# Designing a minibinder against a glutaredoxin family protein

The target is a glutaredoxin family protein from Candidatus Marinimicrobia. Its binding site spans helices and loops, mixing nonpolar side chains with charged ones.

Target sequence: MIKHYPLLRFYTKENCQLCNVALEIVKRVAKKLKFTLETVDITQSDDLMMKYGIEIPVIEIDGNLEFKNEVNEKDLLRSIKKYSTEYVT

Starting binder, 88 residues: GKTYEAKRLSNADIKKDVDYKKAKIEIIDDKLAKFYLDDRTFDLELRLERKEENIALYREKGKPKGIILIASFNDKTGTADLHILGLQ

A model of the two together, with the target as the first chain:
């Protein structure tokens, strides 16, 4: 039995109110589903600022863009489950 | 040289347009620009440029926690769409 738990990459910056709201939702979901959380401060990269600077908070799951600007708990749960798999060999 | 009047200025931190009377960006040279917002002036340095899209990323010079400005220039109208982060 092999389980895949997805990587959630959370793109944020300091002094981002929407980012703080979204992170609290991510923390609540972490109590219900297993995944890896990586937070990324976009201000450290000119490329990330150009890519996501006006879209934060941004959530990628297993490298796929899933949410930008906002997220709710129901949609986040559904999205994480989409990338969570069990293999039976 | 060239100066672009703001067609729109949005505060990307709160996802809302900024109320202003006067806003413009003046291109000093290939590295430096100056952003004017009403009575305030910000010295900027160019960090990234996408020339085909006429888009540039600027950071406030000498201020690691300063503003960040993403500009989309329109050379035909002499205007720019501006997105600002870190505005106090």
């Amino acid at each position: 039995m092999i389980k895949h738990y997805p990587l959630l990459r959370f793109y944020t910056k300091e002094n981002c109110q929407l980012c703080n709201v979204a992170l609290e939702i991510v923390k609540r979901v972490a109590k219900k589903l297993k995944f890896t959380l990586e937070t990324v401060d976009i201000t450290q990269s000119d490329d990330l600022m150009m890519k996501y600077g006006i879209e934060i908070p941004v959530i990628e799951i297993d490298g796929n863009l899933e949410f930008k600007n906002e997220v709710n708990e129901k949609d986040l749960l559904r999205s994480i489950k989409k990338y969570s798999t069990e293999y039976v060999t | 040289g060239k100066t672009y009047e703001a067609k729109r200025l949005s505060n990307a931190d709160i996802k809302k347009d900024v109320d202003y009377k006067k806003a413009k960006i003046e291109i000093i040279d290939d590295k430096l620009a100056k952003f004017y917002l009403d009575d305030r002036t910000f010295d900027l340095e160019l960090r990234l440029e996408r020339k085909e899209e006429n888009i540039a990323l600027y950071r406030e010079k000498g201020k690691p926690k300063g503003i960040i400005l993403i500009a989309s220039f329109n050379d035909k109208t002499g205007t720019a769409d501006l997105h600002i982060l870190g505005l106090q």

Every structure and change in binding described here is predicted rather than measured. Each candidate makes one mutation in the working design, the best binder so far, and is compared with it. Only improvements carry forward.

## Candidate 1

Problem: Should leucine in place of Ile68 be avoided?

Solution: Yes, predicted binding drops. Either side chain reaches target Met49 from this strand, but binder Leu57 loses contact with target Asp46, and binder Arg59 loses its hydrogen bond to the backbone of target Thr43. The altered branching may unsettle these neighbours.

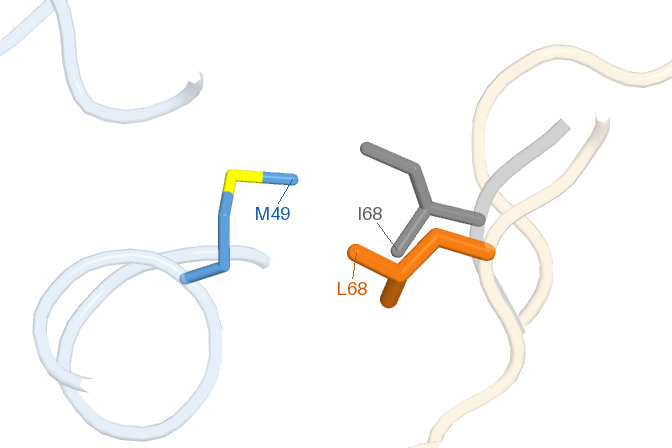
Leucine (orange) in place of Ile68 (gray), with target Met49 (blue). These views use one predicted model apiece and draw its polar contacts as dashes; the text follows the consensus of the predictions, so the two can differ.

## Candidate 2

Problem: Does phenylalanine in place of Leu85 make a better or a worse binder?

Solution: A better binder, by prediction. This strand position keeps target Lys13 and Met49 and adds Gly53 and Ile54, suggesting that the ring fills the space more fully. Target Ile54 also gains binder Ile70 while losing Ala12. This becomes the working design.

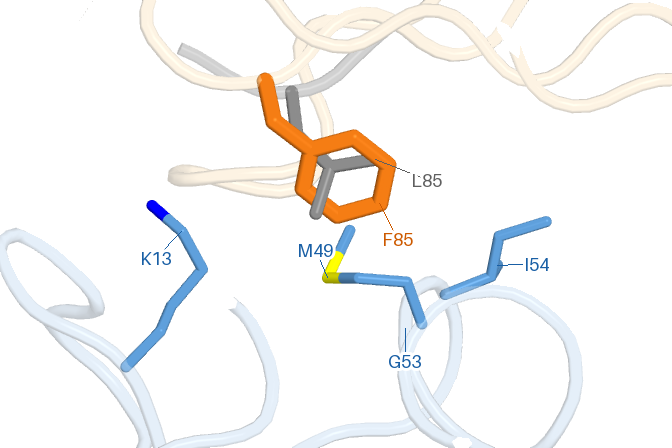
Phenylalanine in place of Leu85, with target Lys13, Met49, Gly53 and Ile54.

## Candidate 3

Problem: Does alanine in place of Leu48 do anything to binding at all?

Solution: Not really; it is predicted to be neutral. The shortened strand residue gives up target Asp46 and Asp47 but retains Met50. Gains elsewhere, including a hydrogen bond from binder Arg50 to that methionine's backbone, may compensate.

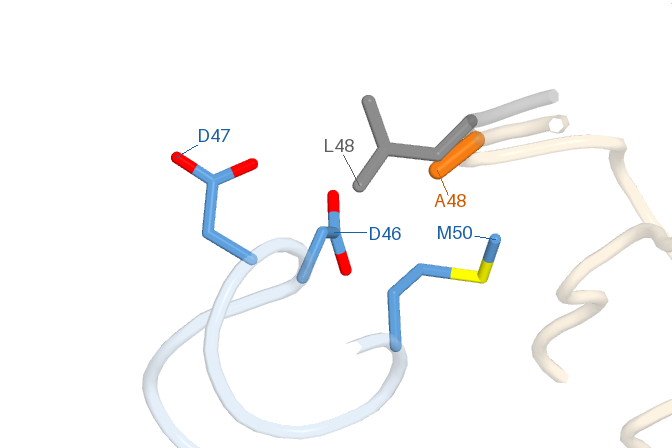
Alanine in place of Leu48, with target Asp46, Asp47 and Met50.

## Candidate 4

Problem: Should tyrosine in place of Phe85 be avoided?

Solution: Yes, modelled binding drops sharply. Tyrosine hydrogen-bonds to the backbone of target Gly53 and Ile54 but no longer nestles against Ile54. Burying a hydroxyl strips away its water, which may cost more than those bonds repay.

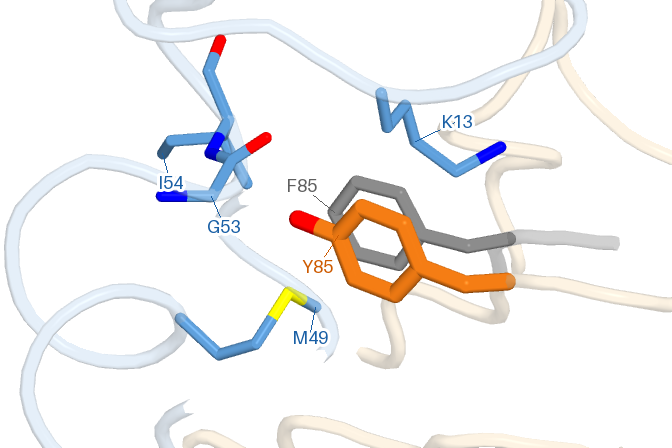
Tyrosine in place of Phe85, with target Lys13, Met49, Gly53 and Ile54.

## Candidate 5

Problem: Is the binder better or worse with lysine in place of Leu48?

Solution: Neither; predicted binding stays comparable. Lysine preserves the contacts with target Asp46, Asp47 and Met50 and adds a salt bridge to Asp47. With alanine also tolerated, this position appears undemanding.

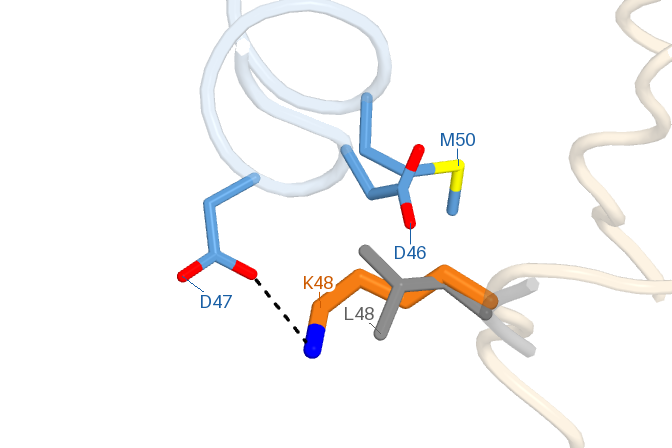
Lysine in place of Leu48, with target Asp46, Asp47 and Met50.

## Candidate 6

Problem: Does tyrosine in place of His83 affect binding at all?

Solution: Not really; the computed effect is neutral. Both rings rest against target Ile54 from this strand and seem to do the same job.

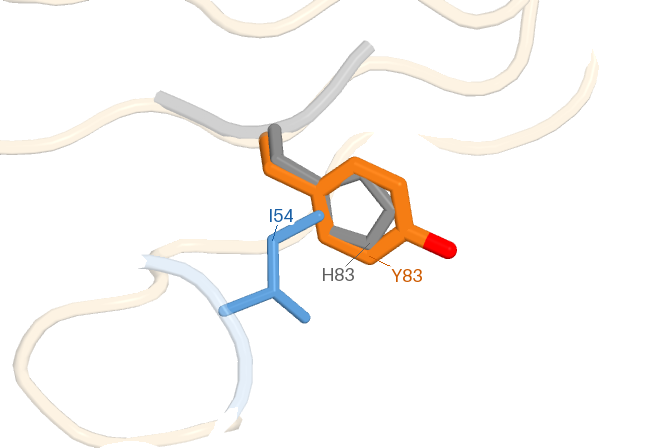
Tyrosine in place of His83, with target Ile54.

## Candidate 7

Problem: Should asparagine in place of Asp13 be avoided?

Solution: Yes, binding is expected to fall. This loop residue's salt bridge with target Lys13 becomes a hydrogen bond. Since the two side chains are similar in size, the missing negative charge is the likely cause.

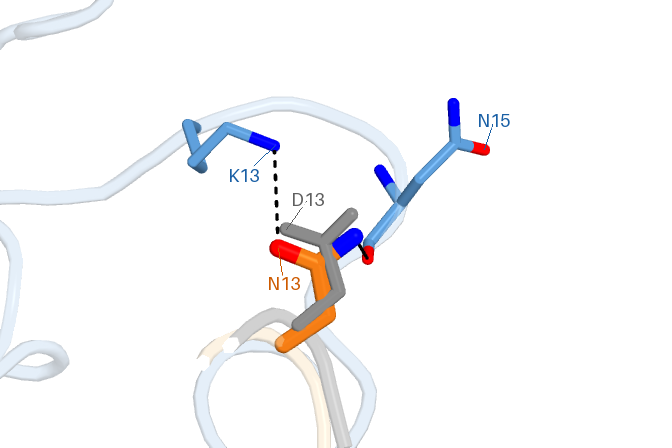
Asparagine in place of Asp13, with target Lys13 and Asn15.

## Candidate 8

Problem: Does phenylalanine in place of Lys15 give a better or a worse binder?

Solution: A worse binder, as modelled. From its strand, lysine hydrogen-bonds to target Asn69 and the backbone of target Ile54 and Ile56. Phenylalanine keeps only the contact with target Leu18. Its ring cannot donate those bonds, which probably explains the loss.

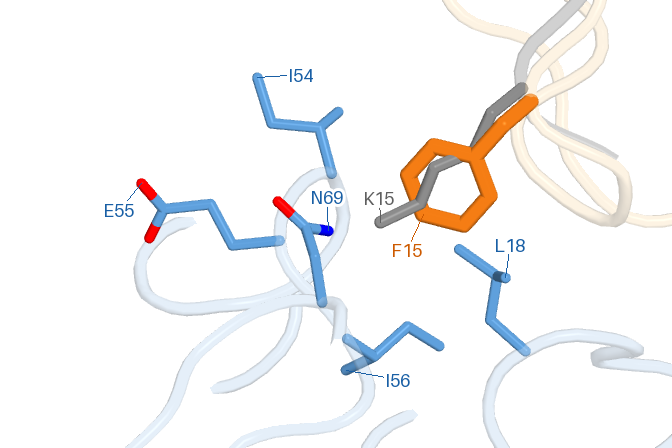
Phenylalanine in place of Lys15, with target Leu18, Ile54, Ile56 and Asn69.

## Candidate 9

Problem: Does lysine in place of Ile68 do anything to binding?

Solution: Yes, it weakens predicted binding. Isoleucine sits against target Met49, whereas lysine only grazes target Met49 and Thr43. Binder Leu57 loses that methionine too, and binder Arg59 loses its bonds to target Thr43 and Asp46. As with leucine, replacing isoleucine seems to disturb the surrounding fit.

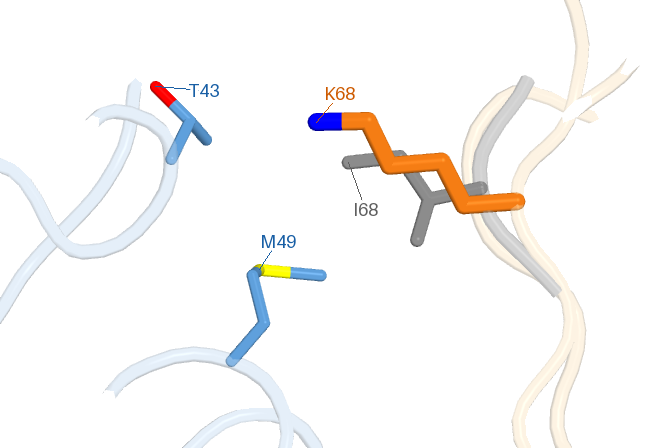
Lysine in place of Ile68, with target Thr43 and Met49.

## Candidate 10

Problem: Should tyrosine in place of Arg50 be avoided?

Solution: Not necessarily; the prediction is neutral. Either residue lies against target Met50 from this strand, suggesting that the contact needs side-chain surface more than charge.

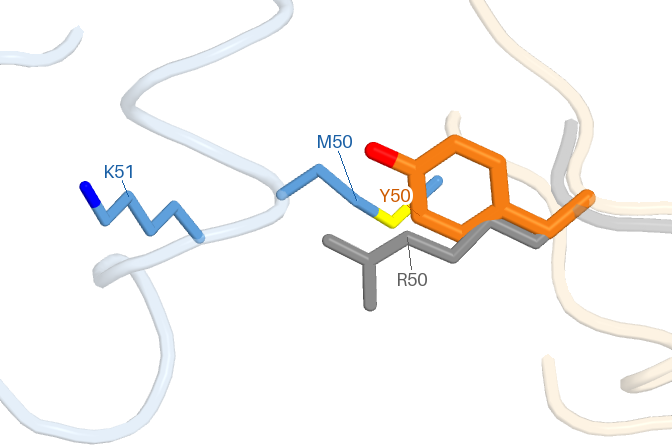
Tyrosine in place of Arg50, with target Met50 and Lys51.

## Candidate 11

Problem: Is the binder better or worse with tyrosine in place of Arg47?

Solution: Far worse, by prediction. This strand position still meets target Asp46 but forfeits their salt bridge, and binder Ile70 loses target Ile54. Touching the aspartate is apparently no substitute for pairing with its charge.

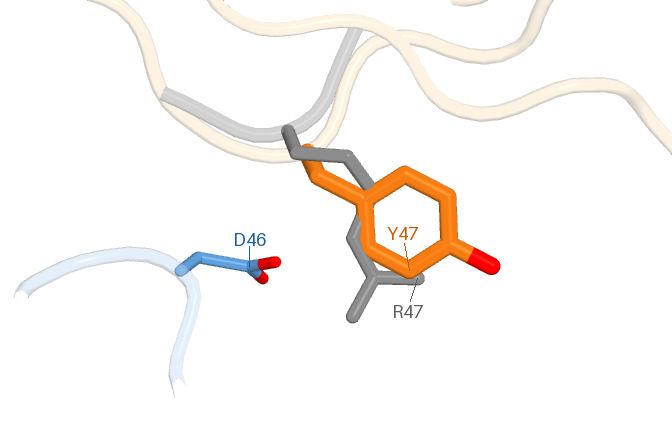
Tyrosine in place of Arg47, with target Asp46.

## Candidate 12

Problem: Does tyrosine in place of Asp13 change binding at all?

Solution: Yes, it greatly weakens computed binding. The ring leans on target Lys13 where aspartate forms a salt bridge. Like asparagine, tyrosine lacks the charge, and its bulk may add to the penalty.

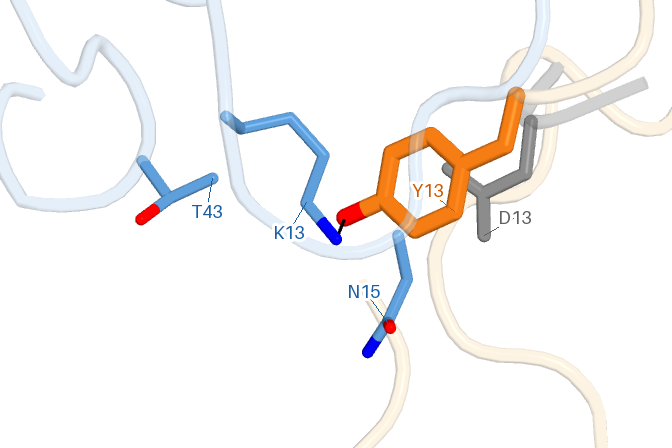
Tyrosine in place of Asp13, with target Lys13, Asn15 and Thr43.

## Candidate 13

Problem: Should glutamate in place of Asp13 be avoided?

Solution: Not necessarily; modelled binding holds steady. The salt bridge with target Lys13 survives the longer side chain. Set beside asparagine and tyrosine, this suggests that charge matters more here than exact length.

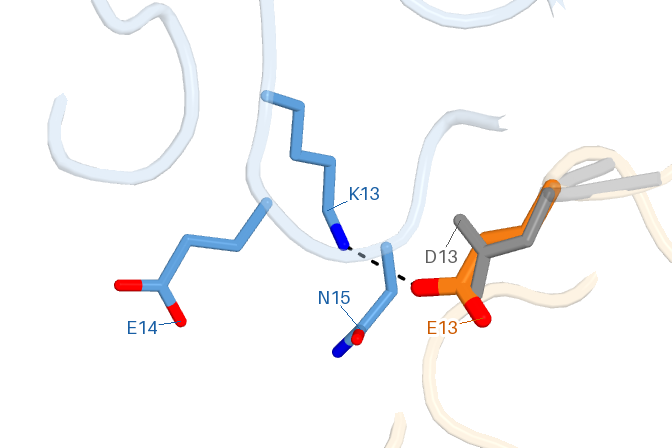
Glutamate in place of Asp13, with target Lys13, Glu14 and Asn15.

## Candidate 14

Problem: Does alanine in place of Glu49 make a better or a worse binder?

Solution: Neither; expected binding stays comparable. This strand residue only brushes target Met50 before and after, so trimming it probably removes little from the interface.

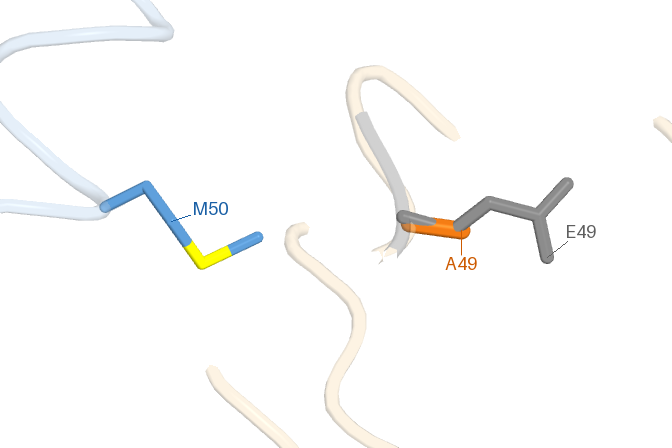
Alanine in place of Glu49, with target Met50.

## Candidate 15

Problem: Does aspartate in place of Glu49 do anything to binding?

Solution: Not really; predicted binding is about the same. A glancing touch on target Met50 gives way to no lasting contact, consistent with a peripheral position.

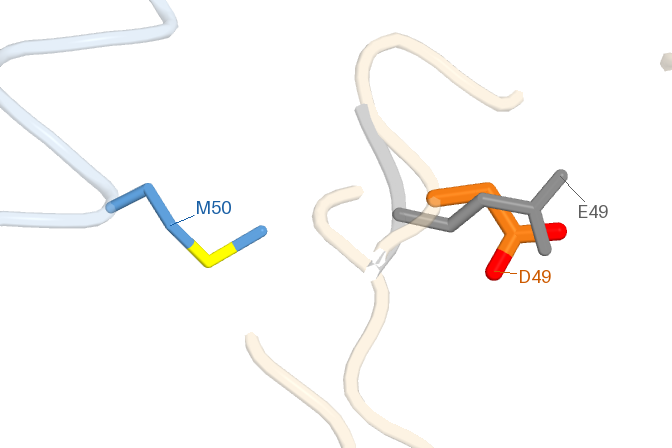
Aspartate in place of Glu49, with target Met50.

## Candidate 16

Problem: Should valine in place of Ile70 be avoided?

Solution: Yes, computed binding drops. Isoleucine reaches target Ile54 from this strand, while valine makes no consistent contact with the target. One carbon smaller, it is probably too short to span the gap.

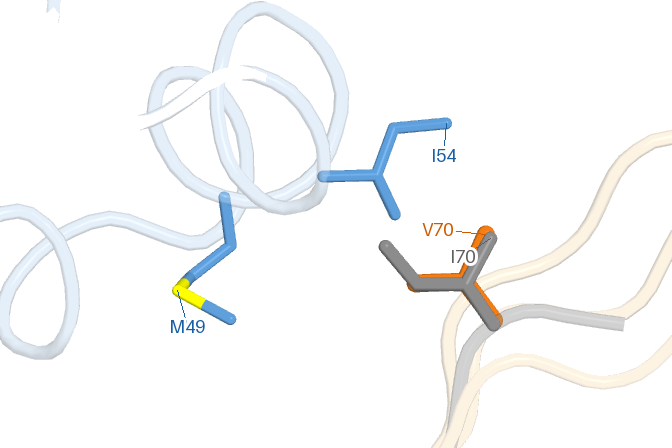
Valine in place of Ile70, with target Met49 and Ile54.

## Candidate 17

Problem: Is the binder better or worse with glutamate in place of Phe85?

Solution: Much worse, as modelled. Glutamate keeps target Lys13 and Met49 and forms a salt bridge with the lysine, but loses target Gly53 and Ile54. Binder Ile70 also parts from Ile54. Together with tyrosine, this points to a position that prefers nonpolar side chains.

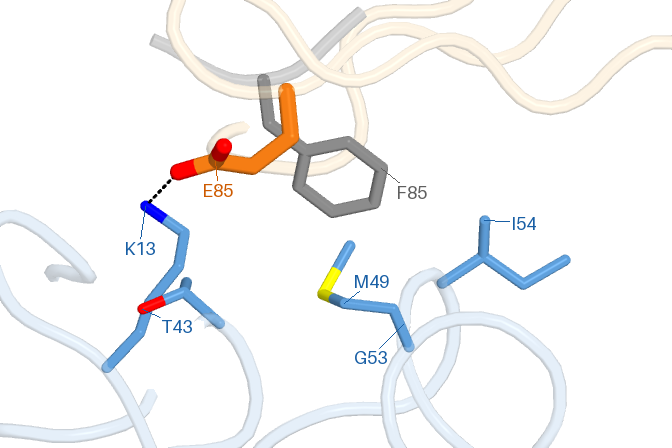
Glutamate in place of Phe85, with target Lys13, Met49, Gly53 and Ile54.

## Candidate 18

Problem: Does asparagine in place of Gly86 affect binding at all?

Solution: Yes, it strengthens predicted binding. Glycine has no stable target partner in this loop, whereas asparagine hydrogen-bonds to target Lys13. The backbones of binder Asp13 and target Gln17 also form a hydrogen bond. These gains seem to outweigh binder Phe85 losing target Ile54. This becomes the working design.

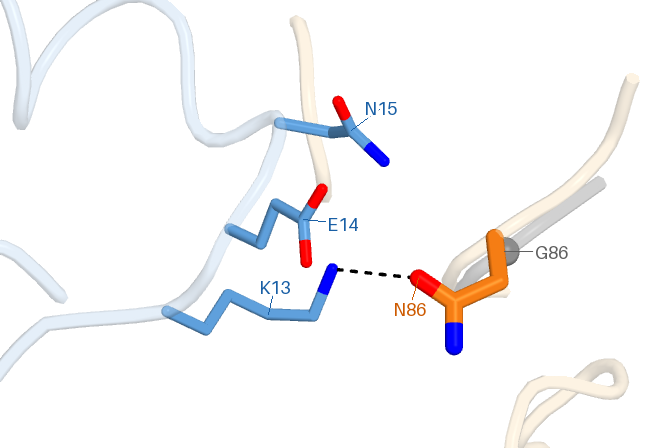
Asparagine in place of Gly86, with target Lys13, Glu14 and Asn15.

## Candidate 19

Problem: Should tyrosine in place of Ile55 be avoided?

Solution: Not necessarily; the modelled effect is neutral. Both residues contact target Met50 from this strand. Binder Leu57, Ile70 and Phe85 gain target Met50, Met49 and Ile54, respectively, so the contacts leave the lack of improvement unexplained.

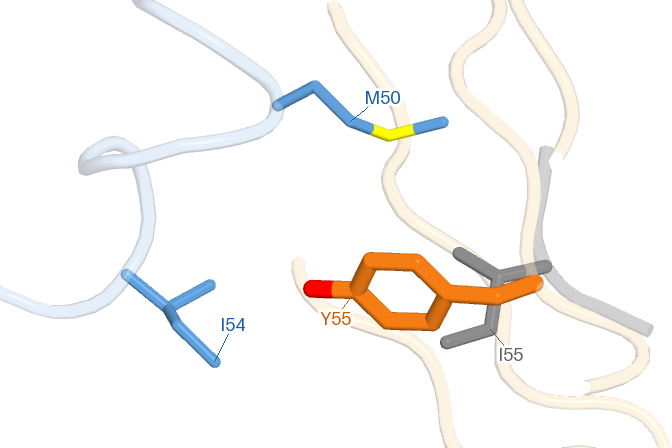
Tyrosine in place of Ile55, with target Met50 and Ile54.

## The resulting design

The best design carries phenylalanine in place of Leu85 and asparagine in place of Gly86. It is predicted to bind better than the start, and its interface is modelled with confidence.

Final sequence: GKTYEAKRLSNADIKKDVDYKKAKIEIIDDKLAKFYLDDRTFDLELRLERKEENIALYREKGKPKGIILIASFNDKTGTADLHIFNLQ

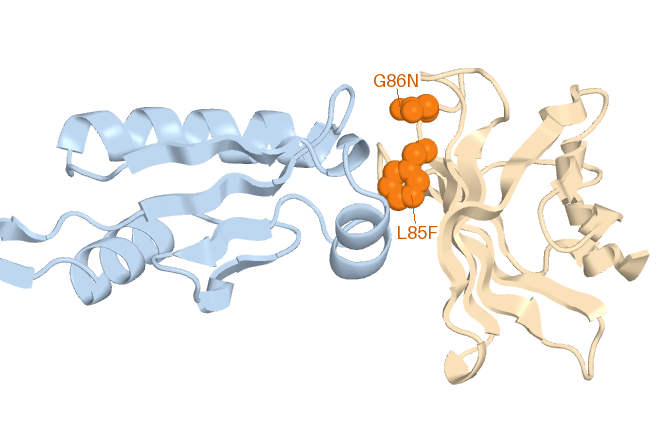
The final complex, with the target pale blue, the binder pale orange and the mutated side chains, Phe85 and Asn86, as orange spheres.

## What this target wants from a binder

The predictions favor specific polar partners: an acidic side chain at binder position 13 and asparagine at 86 for target Lys13, arginine at 47 for target Asp46, and lysine at 15 to donate hydrogen bonds to target Asn69 and nearby backbone.

Around target Met49 and Ile54, they favor closely fitted nonpolar side chains: phenylalanine at binder position 85 and isoleucine at 68 and 70. Binder positions 48, 49, 50, 55 and 83 tolerate the replacements tried.

They argue against removing the charge at binder positions 13, 15 or 47, reshaping Ile68, shortening Ile70, or placing a polar group at 85, even one that makes a new hydrogen bond or salt bridge.